User: A tryptophan, the only one in its chain, sits in the site this nanobody is designed against. The target is the Pathogenicity locus protein from Burkholderiales.

Target sequence: MPDLMSHASSTASPRFADAERRHLLKTPGLGPIVIERLEAAGISSMATLHRLGVETVVCALCTPGTNLAWRNRRNALQQALTSYLHRSGA

Starting nanobody: QVQLVESGGGLVQAGGSLRLSCAASGSLSFIIAMGWYRQAPGKQRELVAAINSDGAIKYADSVKGRFTISRDNAKNTVYLQMNSLKPGDTAVYYCNLLQKARGDVSLYWGQGTQVTVSS

Predicted complex (target, then binder):
């Protein structure tokens, strides 16, 4: 039996569900690093992103001196949220 | 829970200044960001300025160079210094606060303070 008991799911930070992660990754401008930063900030579902609003979330994730990347991330996150809501009817 | 109280709004002539304050109280935890938003009649609420826990600051293009956001961490208070005010700055100004507690993220809003800029 090569499998390990260490699959215990009590990780420090929640993660996006696989379907939502795949949806985000389909959006140009969103990669694994942005998703990991969302998760580290406690944002791990599209429902949470919708509830908080993209502008609030991007302000939370900004770093000094990254003005162009911030604008691109805002637009990408909004596109991903809008397309997600069309699919889910929320 | 968390309460946000905005103050400092009022009526001012174009070219004038106001300083808004937003004091947070209650069950405060790790504050990720605080910000100022505004909503004029018939318009959508828009970002004015925000500051996050890393110290990054963002301004709306329409207020850049005229408004300054600052934070007093000891008082859990954020300020907005508003200079060179224009009639187009007339709106209700809302403070918000995003915090993280035990992996959960919560967003709080104040009730707003009116700013009216007369020509």
């Amino acid at each position: 039996m090569p499998d390990l008991m260490s699959h215990a799911s009590s990780t420090a930070s929640p993660r996006f569900a696989d379907a939502e992660r795949r949806h985000l990754l389909k959006t140009p401008g969103l990669g694994p690093i942005v998703i990991e930063r969302l998760e580290a900030a406690g944002i791990s579902s599209m429902a949470t992103l919708h509830r908080l609003g993209v502008e609030t979330v991007v302000c939370a994730l900004c770093t000094p001196g990254t003005n162009l990347a911030w604008r691109n991330r805002r637009n990408a996150l909004q596109q991903a949220l809008t397309s997600y809501l069309h699919r889910s009817g929320a | 829970q968390v309460q946000l109280v905005e103050s400092g709004g009022g009526l001012v002539q174009a070219g004038g200044s106001l300083r808004l304050s937003c004091a947070a109280s209650g069950s405060l935890s790790f504050i990720i960001a605080m910000g100022w938003y505004r909503q004029a009649p018939g318009k959508q609420r828009e970002l004015v300025a925000a500051i996050n826990s890393d110290g990054a600051i963002k301004y709306a293009d329409s207020v850049k160079g005229r408004f300054t956001i600052s934070r007093d961490n000891a008082k859990n208070t954020v300020y907005l210094q508003m200079n060179s005010l224009k009639p187009g700055d007339t709106a209700v100004y809302y403070c918000n606060l995003l915090q993280k507690a035990r992996g959960d993220v919560s967003l709080y809003w104040g009730q707003g303070t009116q700013v009216t800029v007369s020509s």

How do the two meet?

Expert: The structures and outcomes here are a prediction model's presumably reasonable guesses, not measurements. Numbering runs sequentially along each chain, with no antibody scheme.

The tryptophan, W70, lies against the binder's K58 in CDR2. Also in CDR2, N52 hydrogen-bonds to the backbone of target C59, A60 and C62. CDR3 covers target A41, G42, L52 and T56, while CDR1 rests on target A60. Each round is compared with the reference, the best design so far.

User: Round 1 combines N52→L in CDR2 with L98→F in CDR3. What happens?

Expert: It ranks far worse, with no reliable pose. Leucine cannot make the side-chain hydrogen bonds of binder N52, and phenylalanine adds bulk where L98 meets target L52. Either could be responsible.

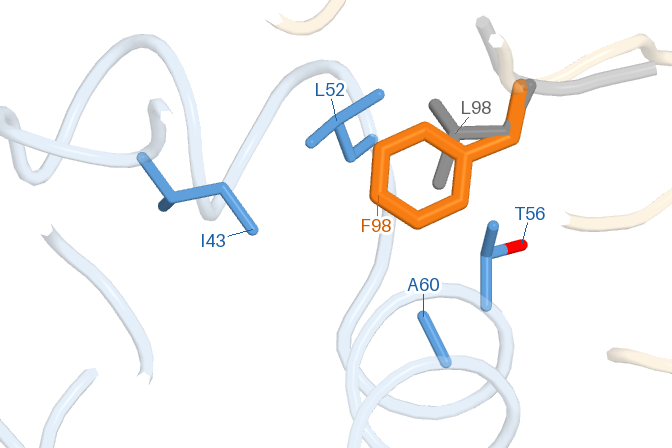
L98→F near target I43, L52, T56 and A60, with the old side chain gray, the new one orange and target residues blue. Here and below, any dashes link polar atoms that lie close in one sampled model; the text goes by what most predictions agree on, which may be fewer bonds.

User: What about I32→R in CDR1 with L98→Q?

Expert: The pair is predicted to be harmful, and the binder sits differently. Instead of resting on target A60, position 32 only grazes T63, P64 and N67. Position 98 exchanges packing against target L52 for hydrogen bonds to the A60 and T63 backbone. These polar contacts may be poor compensation for the hydrophobic ones lost.

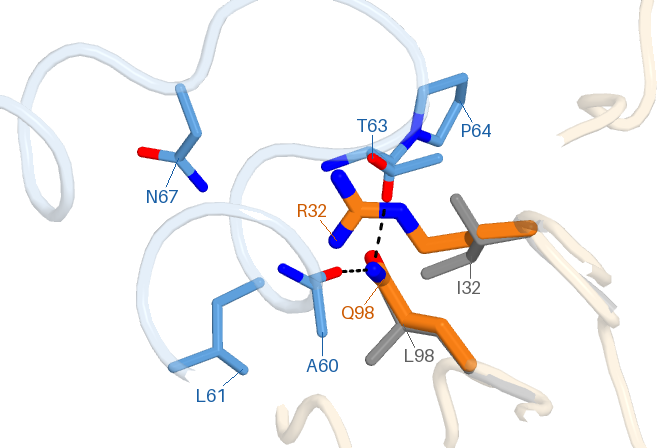
L98→Q and I32→R near target A60, T63, P64 and N67, with the old binder laid onto the new pose.

User: And A50→R in CDR2 with K100→M in CDR3?

Expert: Predicted affinity falls sharply, and the binder cannot be placed with confidence. Its small A50 fits against target C59, where arginine may lack room. Its K100 touches target A41 and hydrogen-bonds to the A40 backbone, which a methionine side chain cannot do.

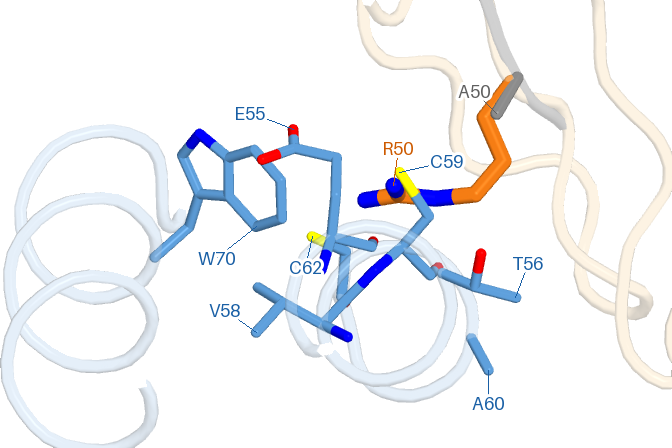
A50→R overlaid on the earlier pose, near target E55, C59 and W70.

User: Round 4 makes I32→V and, in CDR3, L98→S, G103→K and L107→I.

Expert: This ranks far worse and yields no dependable pose. Both original leucines lie against target L52, so shortening one and reshaping the other may undo that packing, though four simultaneous mutations leave the cause open.

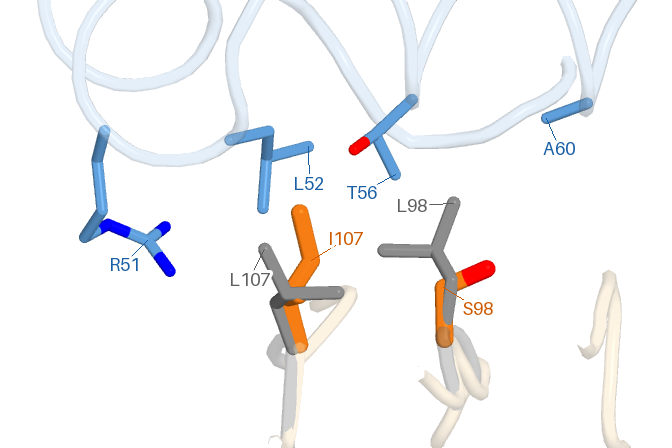
L107→I and L98→S overlaid on the earlier pose, near target R51, L52, T56 and A60.

User: How do L98→Y and S106→Y fare, both in CDR3?

Expert: They are predicted to be very harmful, leaving the pose uncertain. In the reference, L98 meets target L52 and S106 just brushes target R51. Two large rings may be hard to fit against that helix.

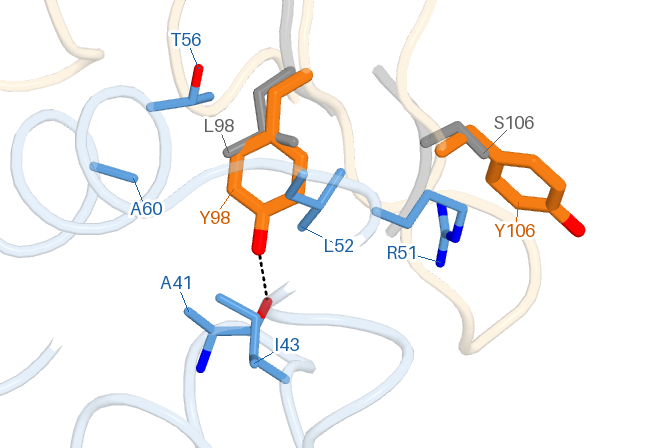
L98→Y and S106→Y near target I43, R51, L52 and T56.

User: Next is N52→R, with N96→G in CDR3.

Expert: It ranks far worse, and no trustworthy pose emerges. Arginine is probably too long to reproduce the hydrogen bonds from N52 to the target backbone. Binder N96 hardly reaches target T56, but glycine could loosen the base of the loop.

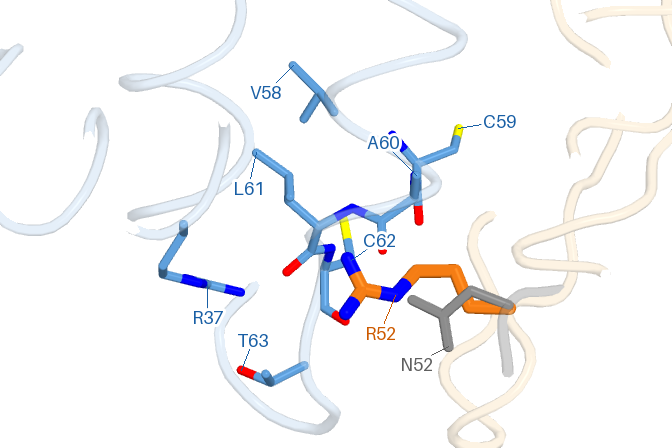
N52→R overlaid on the earlier pose, near target C59, A60 and C62.

User: What does L98→F do alongside L107→S?

Expert: Predicted affinity falls steeply. Phenylalanine reaches target V57 and A60 as well as L52, but serine only skims target L52, where L107 covers both it and T56. The pose shifts: binder W109 gains target T56, while binder A50 leaves target C59 and N52 loses its hydrogen bonds to target C59 and A60. Extra contact in CDR3 seems not to repay a disturbed CDR2.

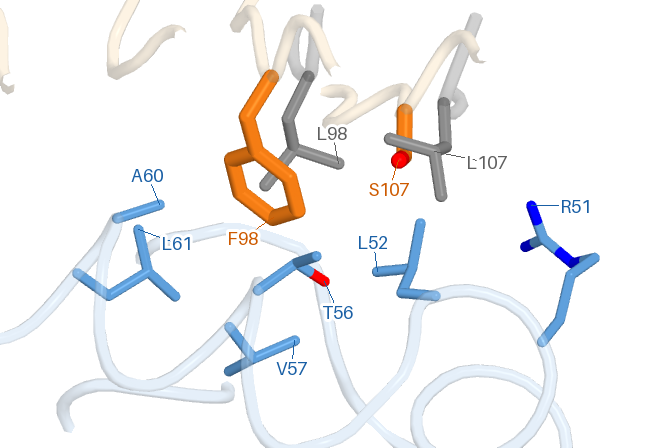
L98→F and L107→S near target L52, T56, V57 and A60.

User: Round 8 is V105→A alone, in CDR3.

Expert: It ranks better and becomes the reference. Valine lies against target G42 and L52, with a backbone hydrogen bond to R51. Alanine stays on target G42 and bonds to it backbone to backbone, suggesting that a smaller side chain lets the main chains approach. Binder I32 also gains target A41 and framework L47 gains target W70, although N52 lets go of target A60.

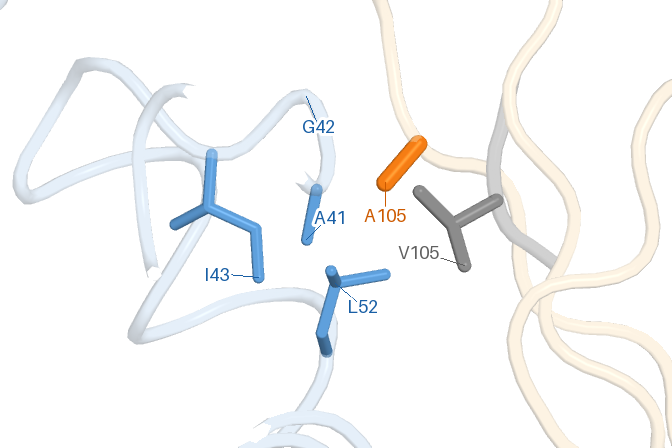
V105→A near target A41, G42, I43 and L52.

User: What about Y59→F in CDR2?

Expert: It is predicted to be harmless, but brings no gain and is not kept. Neither ring contacts the target steadily. Elsewhere, binder N52 regains its bond to target A60 and K58 meets target C59, while L47 loses target W70.

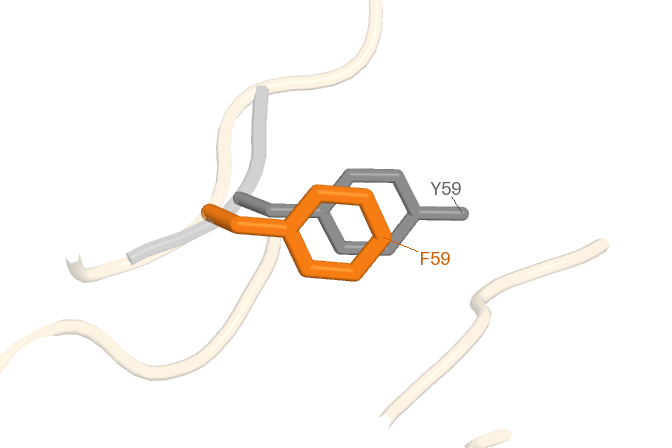
Y59→F, with no target residue close enough to draw.

User: And I32→V with A56→L in CDR2?

Expert: The ranking hardly moves, so the reference stays. Position 32 keeps target A41 but loses A60, and binder position 56 keeps only P64 of target C62, T63 and P64. Binder N52 also loses its bond to target C59. The contacts do not explain why these losses are tolerated.

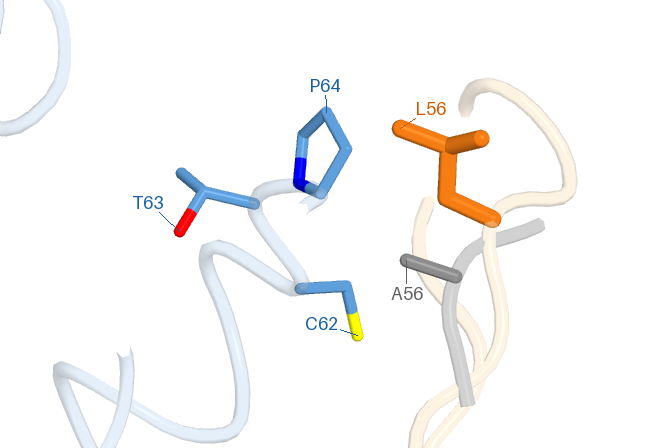
A56→L near target C62, T63 and P64.

User: Round 11 pairs F30→N in CDR1 with D54→R in CDR2.

Expert: Predicted affinity is about level, and neither is carried forward. Position 30 has no stable target contact either way. Aspartate at 54 grazes target C62 and P64, whereas arginine lies on T63 but approaches the target's positive R37. Packing and repulsion may cancel.

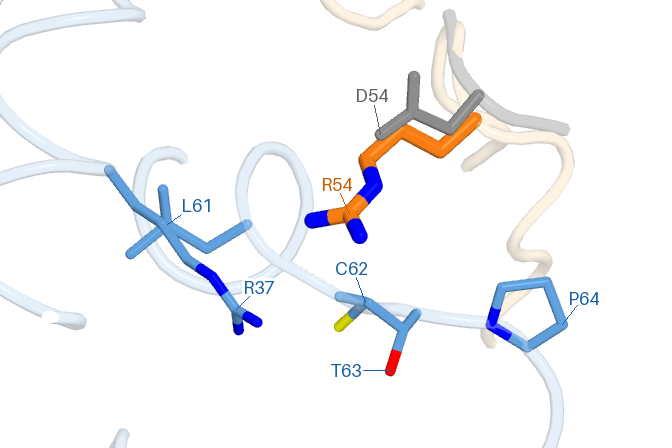
D54→R near target R37, C62, T63 and P64.

User: What comes of R102→N in CDR3?

Expert: It ranks about the same, leaving the reference unchanged. Neither residue holds a steady contact with the target, so this charge appears dispensable.

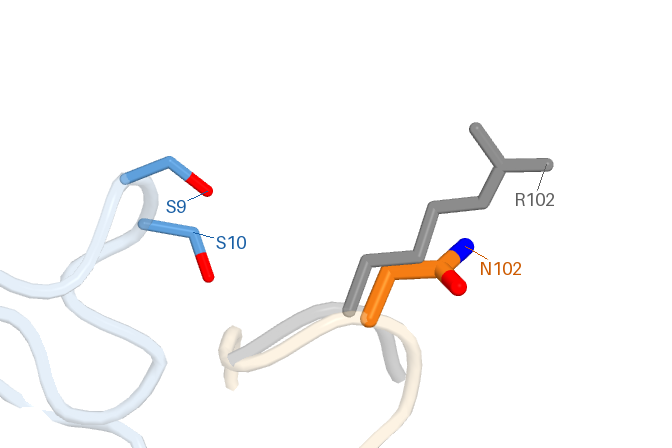
R102→N near target S9 and S10.

User: Now S29→R and A33→P in CDR1, with N52→T and G103→Y?

Expert: The set is predicted to be very harmful, with no convincing pose. Threonine may not reach the backbone of target C59 and C62 as asparagine does. Proline could distort CDR1, and tyrosine could crowd the spot where glycine skims target P14 and G42. These possibilities cannot be separated.

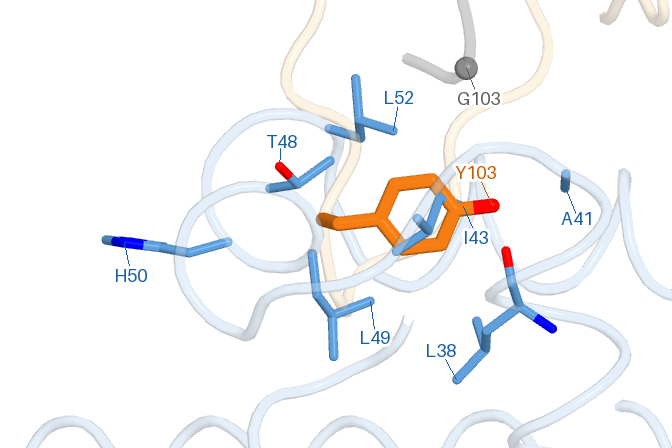
G103→Y overlaid on the earlier pose, near target L38, A41, I43 and L52.

User: And L107→F by itself?

Expert: Predicted affinity falls a long way, and the pose becomes unreliable. Here a single mutation is responsible. Leucine fits against target L52 and T56, and a broad, rigid ring presumably does not, despite being hydrophobic too.

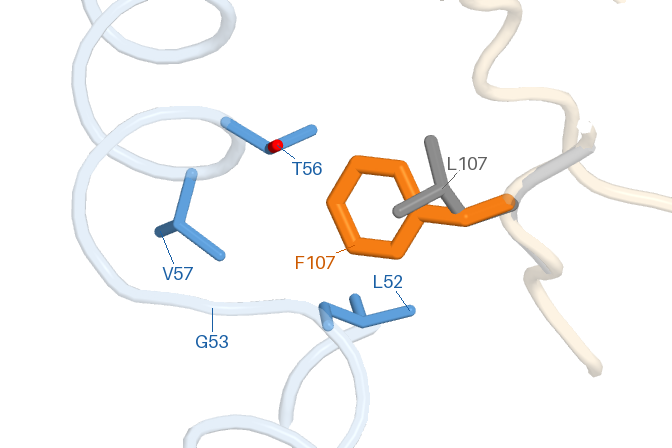
L107→F overlaid on the earlier pose, near target L52, G53, T56 and V57.

User: Round 15 brings N52→S, N96→S, L98→F and G103→E.

Expert: It ranks far worse. Phenylalanine adds target I43 and A60 to its L52 contact, and glutamate hydrogen-bonds to target S13. But serine at 52 loses the bonds to the target's C59 and C62 backbone, and binder L47, A50 and A56 lose target E55, C59 and T63, respectively. As in round 7, a loosened CDR2 may outweigh new contacts elsewhere.

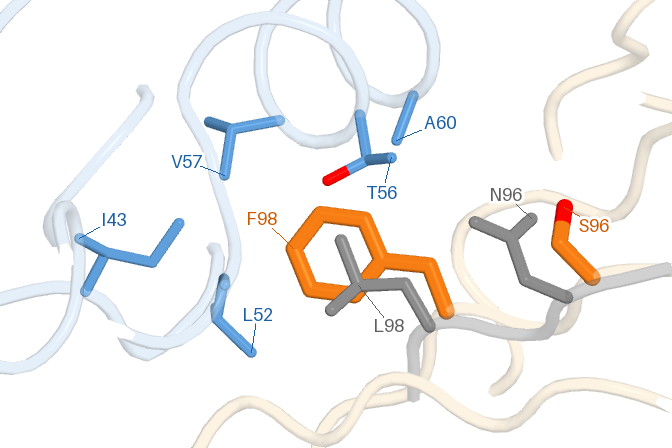
L98→F and N96→S near target I43, L52, T56 and A60.

User: How about D54→M and K58→V, both in CDR2?

Expert: Predicted affinity rises, and both join the reference. Methionine settles on target T63, where aspartate only brushes its neighbours. Valine keeps target W70 and adds C59. Binder N52 also packs against target C59, though L98 slips off target L52. Replacing charges with hydrophobic groups plausibly suits this uncharged patch, but neither mutation can be credited alone.

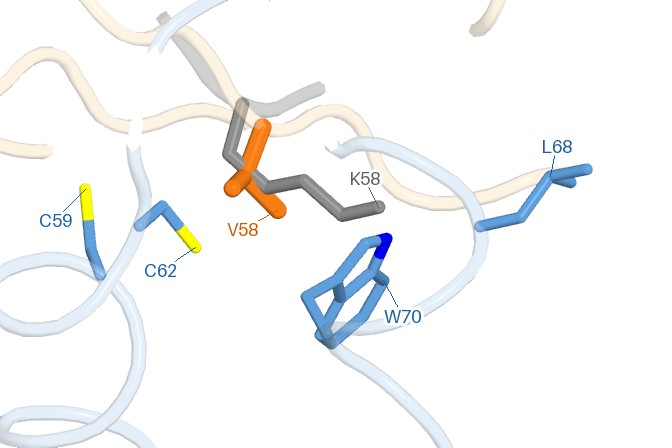
K58→V near target C59, C62, L68 and W70.

User: Round 17 has S29→G, I32→L and A33→V in CDR1, plus D104→E in CDR3.

Expert: Together they are predicted to be helpful, and all four enter the reference. Position 33 goes from no steady contact to lying against target T56, C59 and A60. Leucine at 32 keeps target A41 but loses A60, position 29 still makes no steady contact, and 104 still grazes target G42. Binder Y37 and N96 gain hydrogen bonds to target T56, and M54 reaches target P64. Valine filling a gap is a plausible explanation, but is not tested alone.

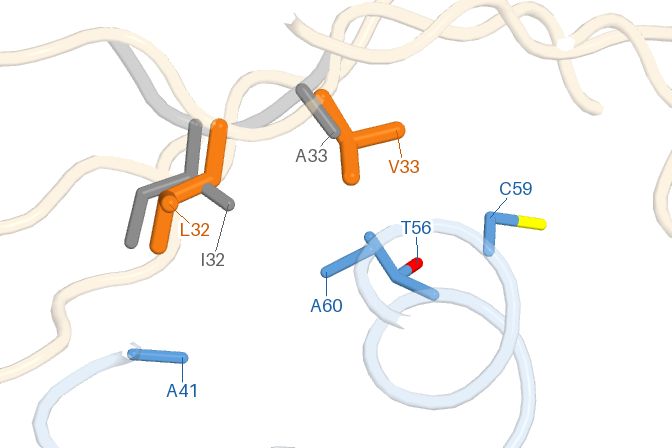
I32→L and A33→V near target A41, T56, C59 and A60.

User: What does A56→Y do?

Expert: It makes little difference to the ranking and is not kept. Tyrosine retains alanine's contacts with target C62, T63 and P64, while also touching W70 and hydrogen-bonding to its backbone. The contacts do not show why this earns nothing.

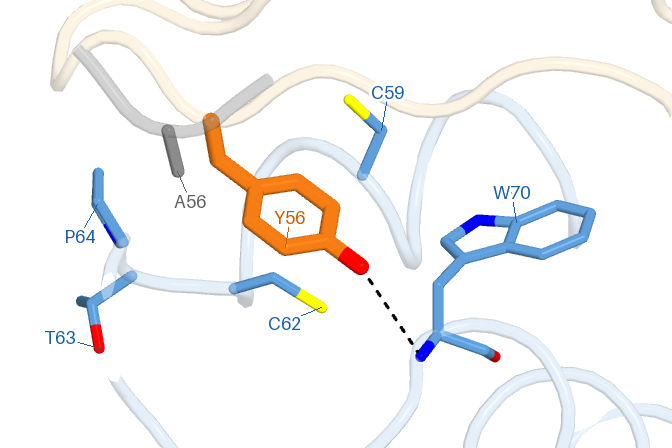
A56→Y near target C62, T63, P64 and W70.

User: Which design is best overall?

Expert: The round 17 design, which ranks far better than the start. It carries S29→G, I32→L, A33→V, D54→M, K58→V, D104→E and V105→A, and its interface is predicted with confidence.

Final sequence: QVQLVESGGGLVQAGGSLRLSCAASGSLGFILVMGWYRQAPGKQRELVAAINSMGAIVYADSVKGRFTISRDNAKNTVYLQMNSLKPGDTAVYYCNLLQKARGEASLYWGQGTQVTVSS

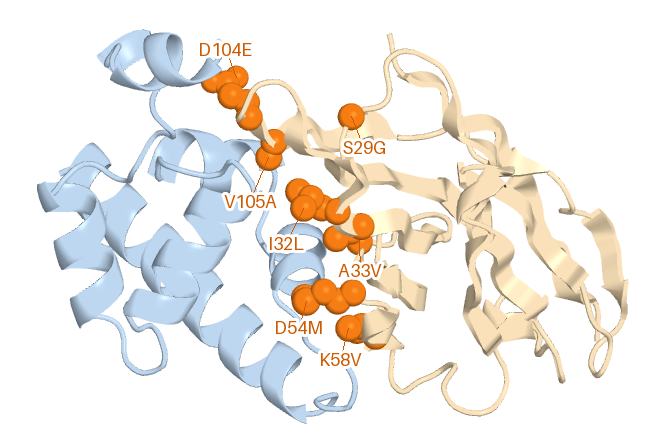
The final complex, with the target pale blue, the binder pale orange and side chains that differ from the start as orange spheres.

User: So what does this target want from a binder?

Expert: The predictions favor modest hydrophobic side chains surrounding hydrogen bonds to the target backbone. In CDR2, they favor asparagine at 52 bonding to target C59 and C62, alanine at 50 against C59, and the pair of methionine at 54 and valine at 58 covering target T63, P64, C59 and W70. Binder V33 fits beside target T56, which takes hydrogen bonds from binder Y37 and N96.

In CDR3, they favor a small alanine at 105 against target G42, lysine at 100 by the target's A40 backbone, and leucines at 98 and 107 on the surface around target L52 and T56.

They argue against phenylalanine at binder 107. Every variant replacing binder N52 or L98 also ranks worse, as does the one with arginine at 50, although each carries other mutations. Binder positions 30, 56, 59 and 102 tolerate the substitutions tried without gaining from them. Above all, the predictions discourage adding bulk for new contacts when the existing CDR2 fit is lost in exchange.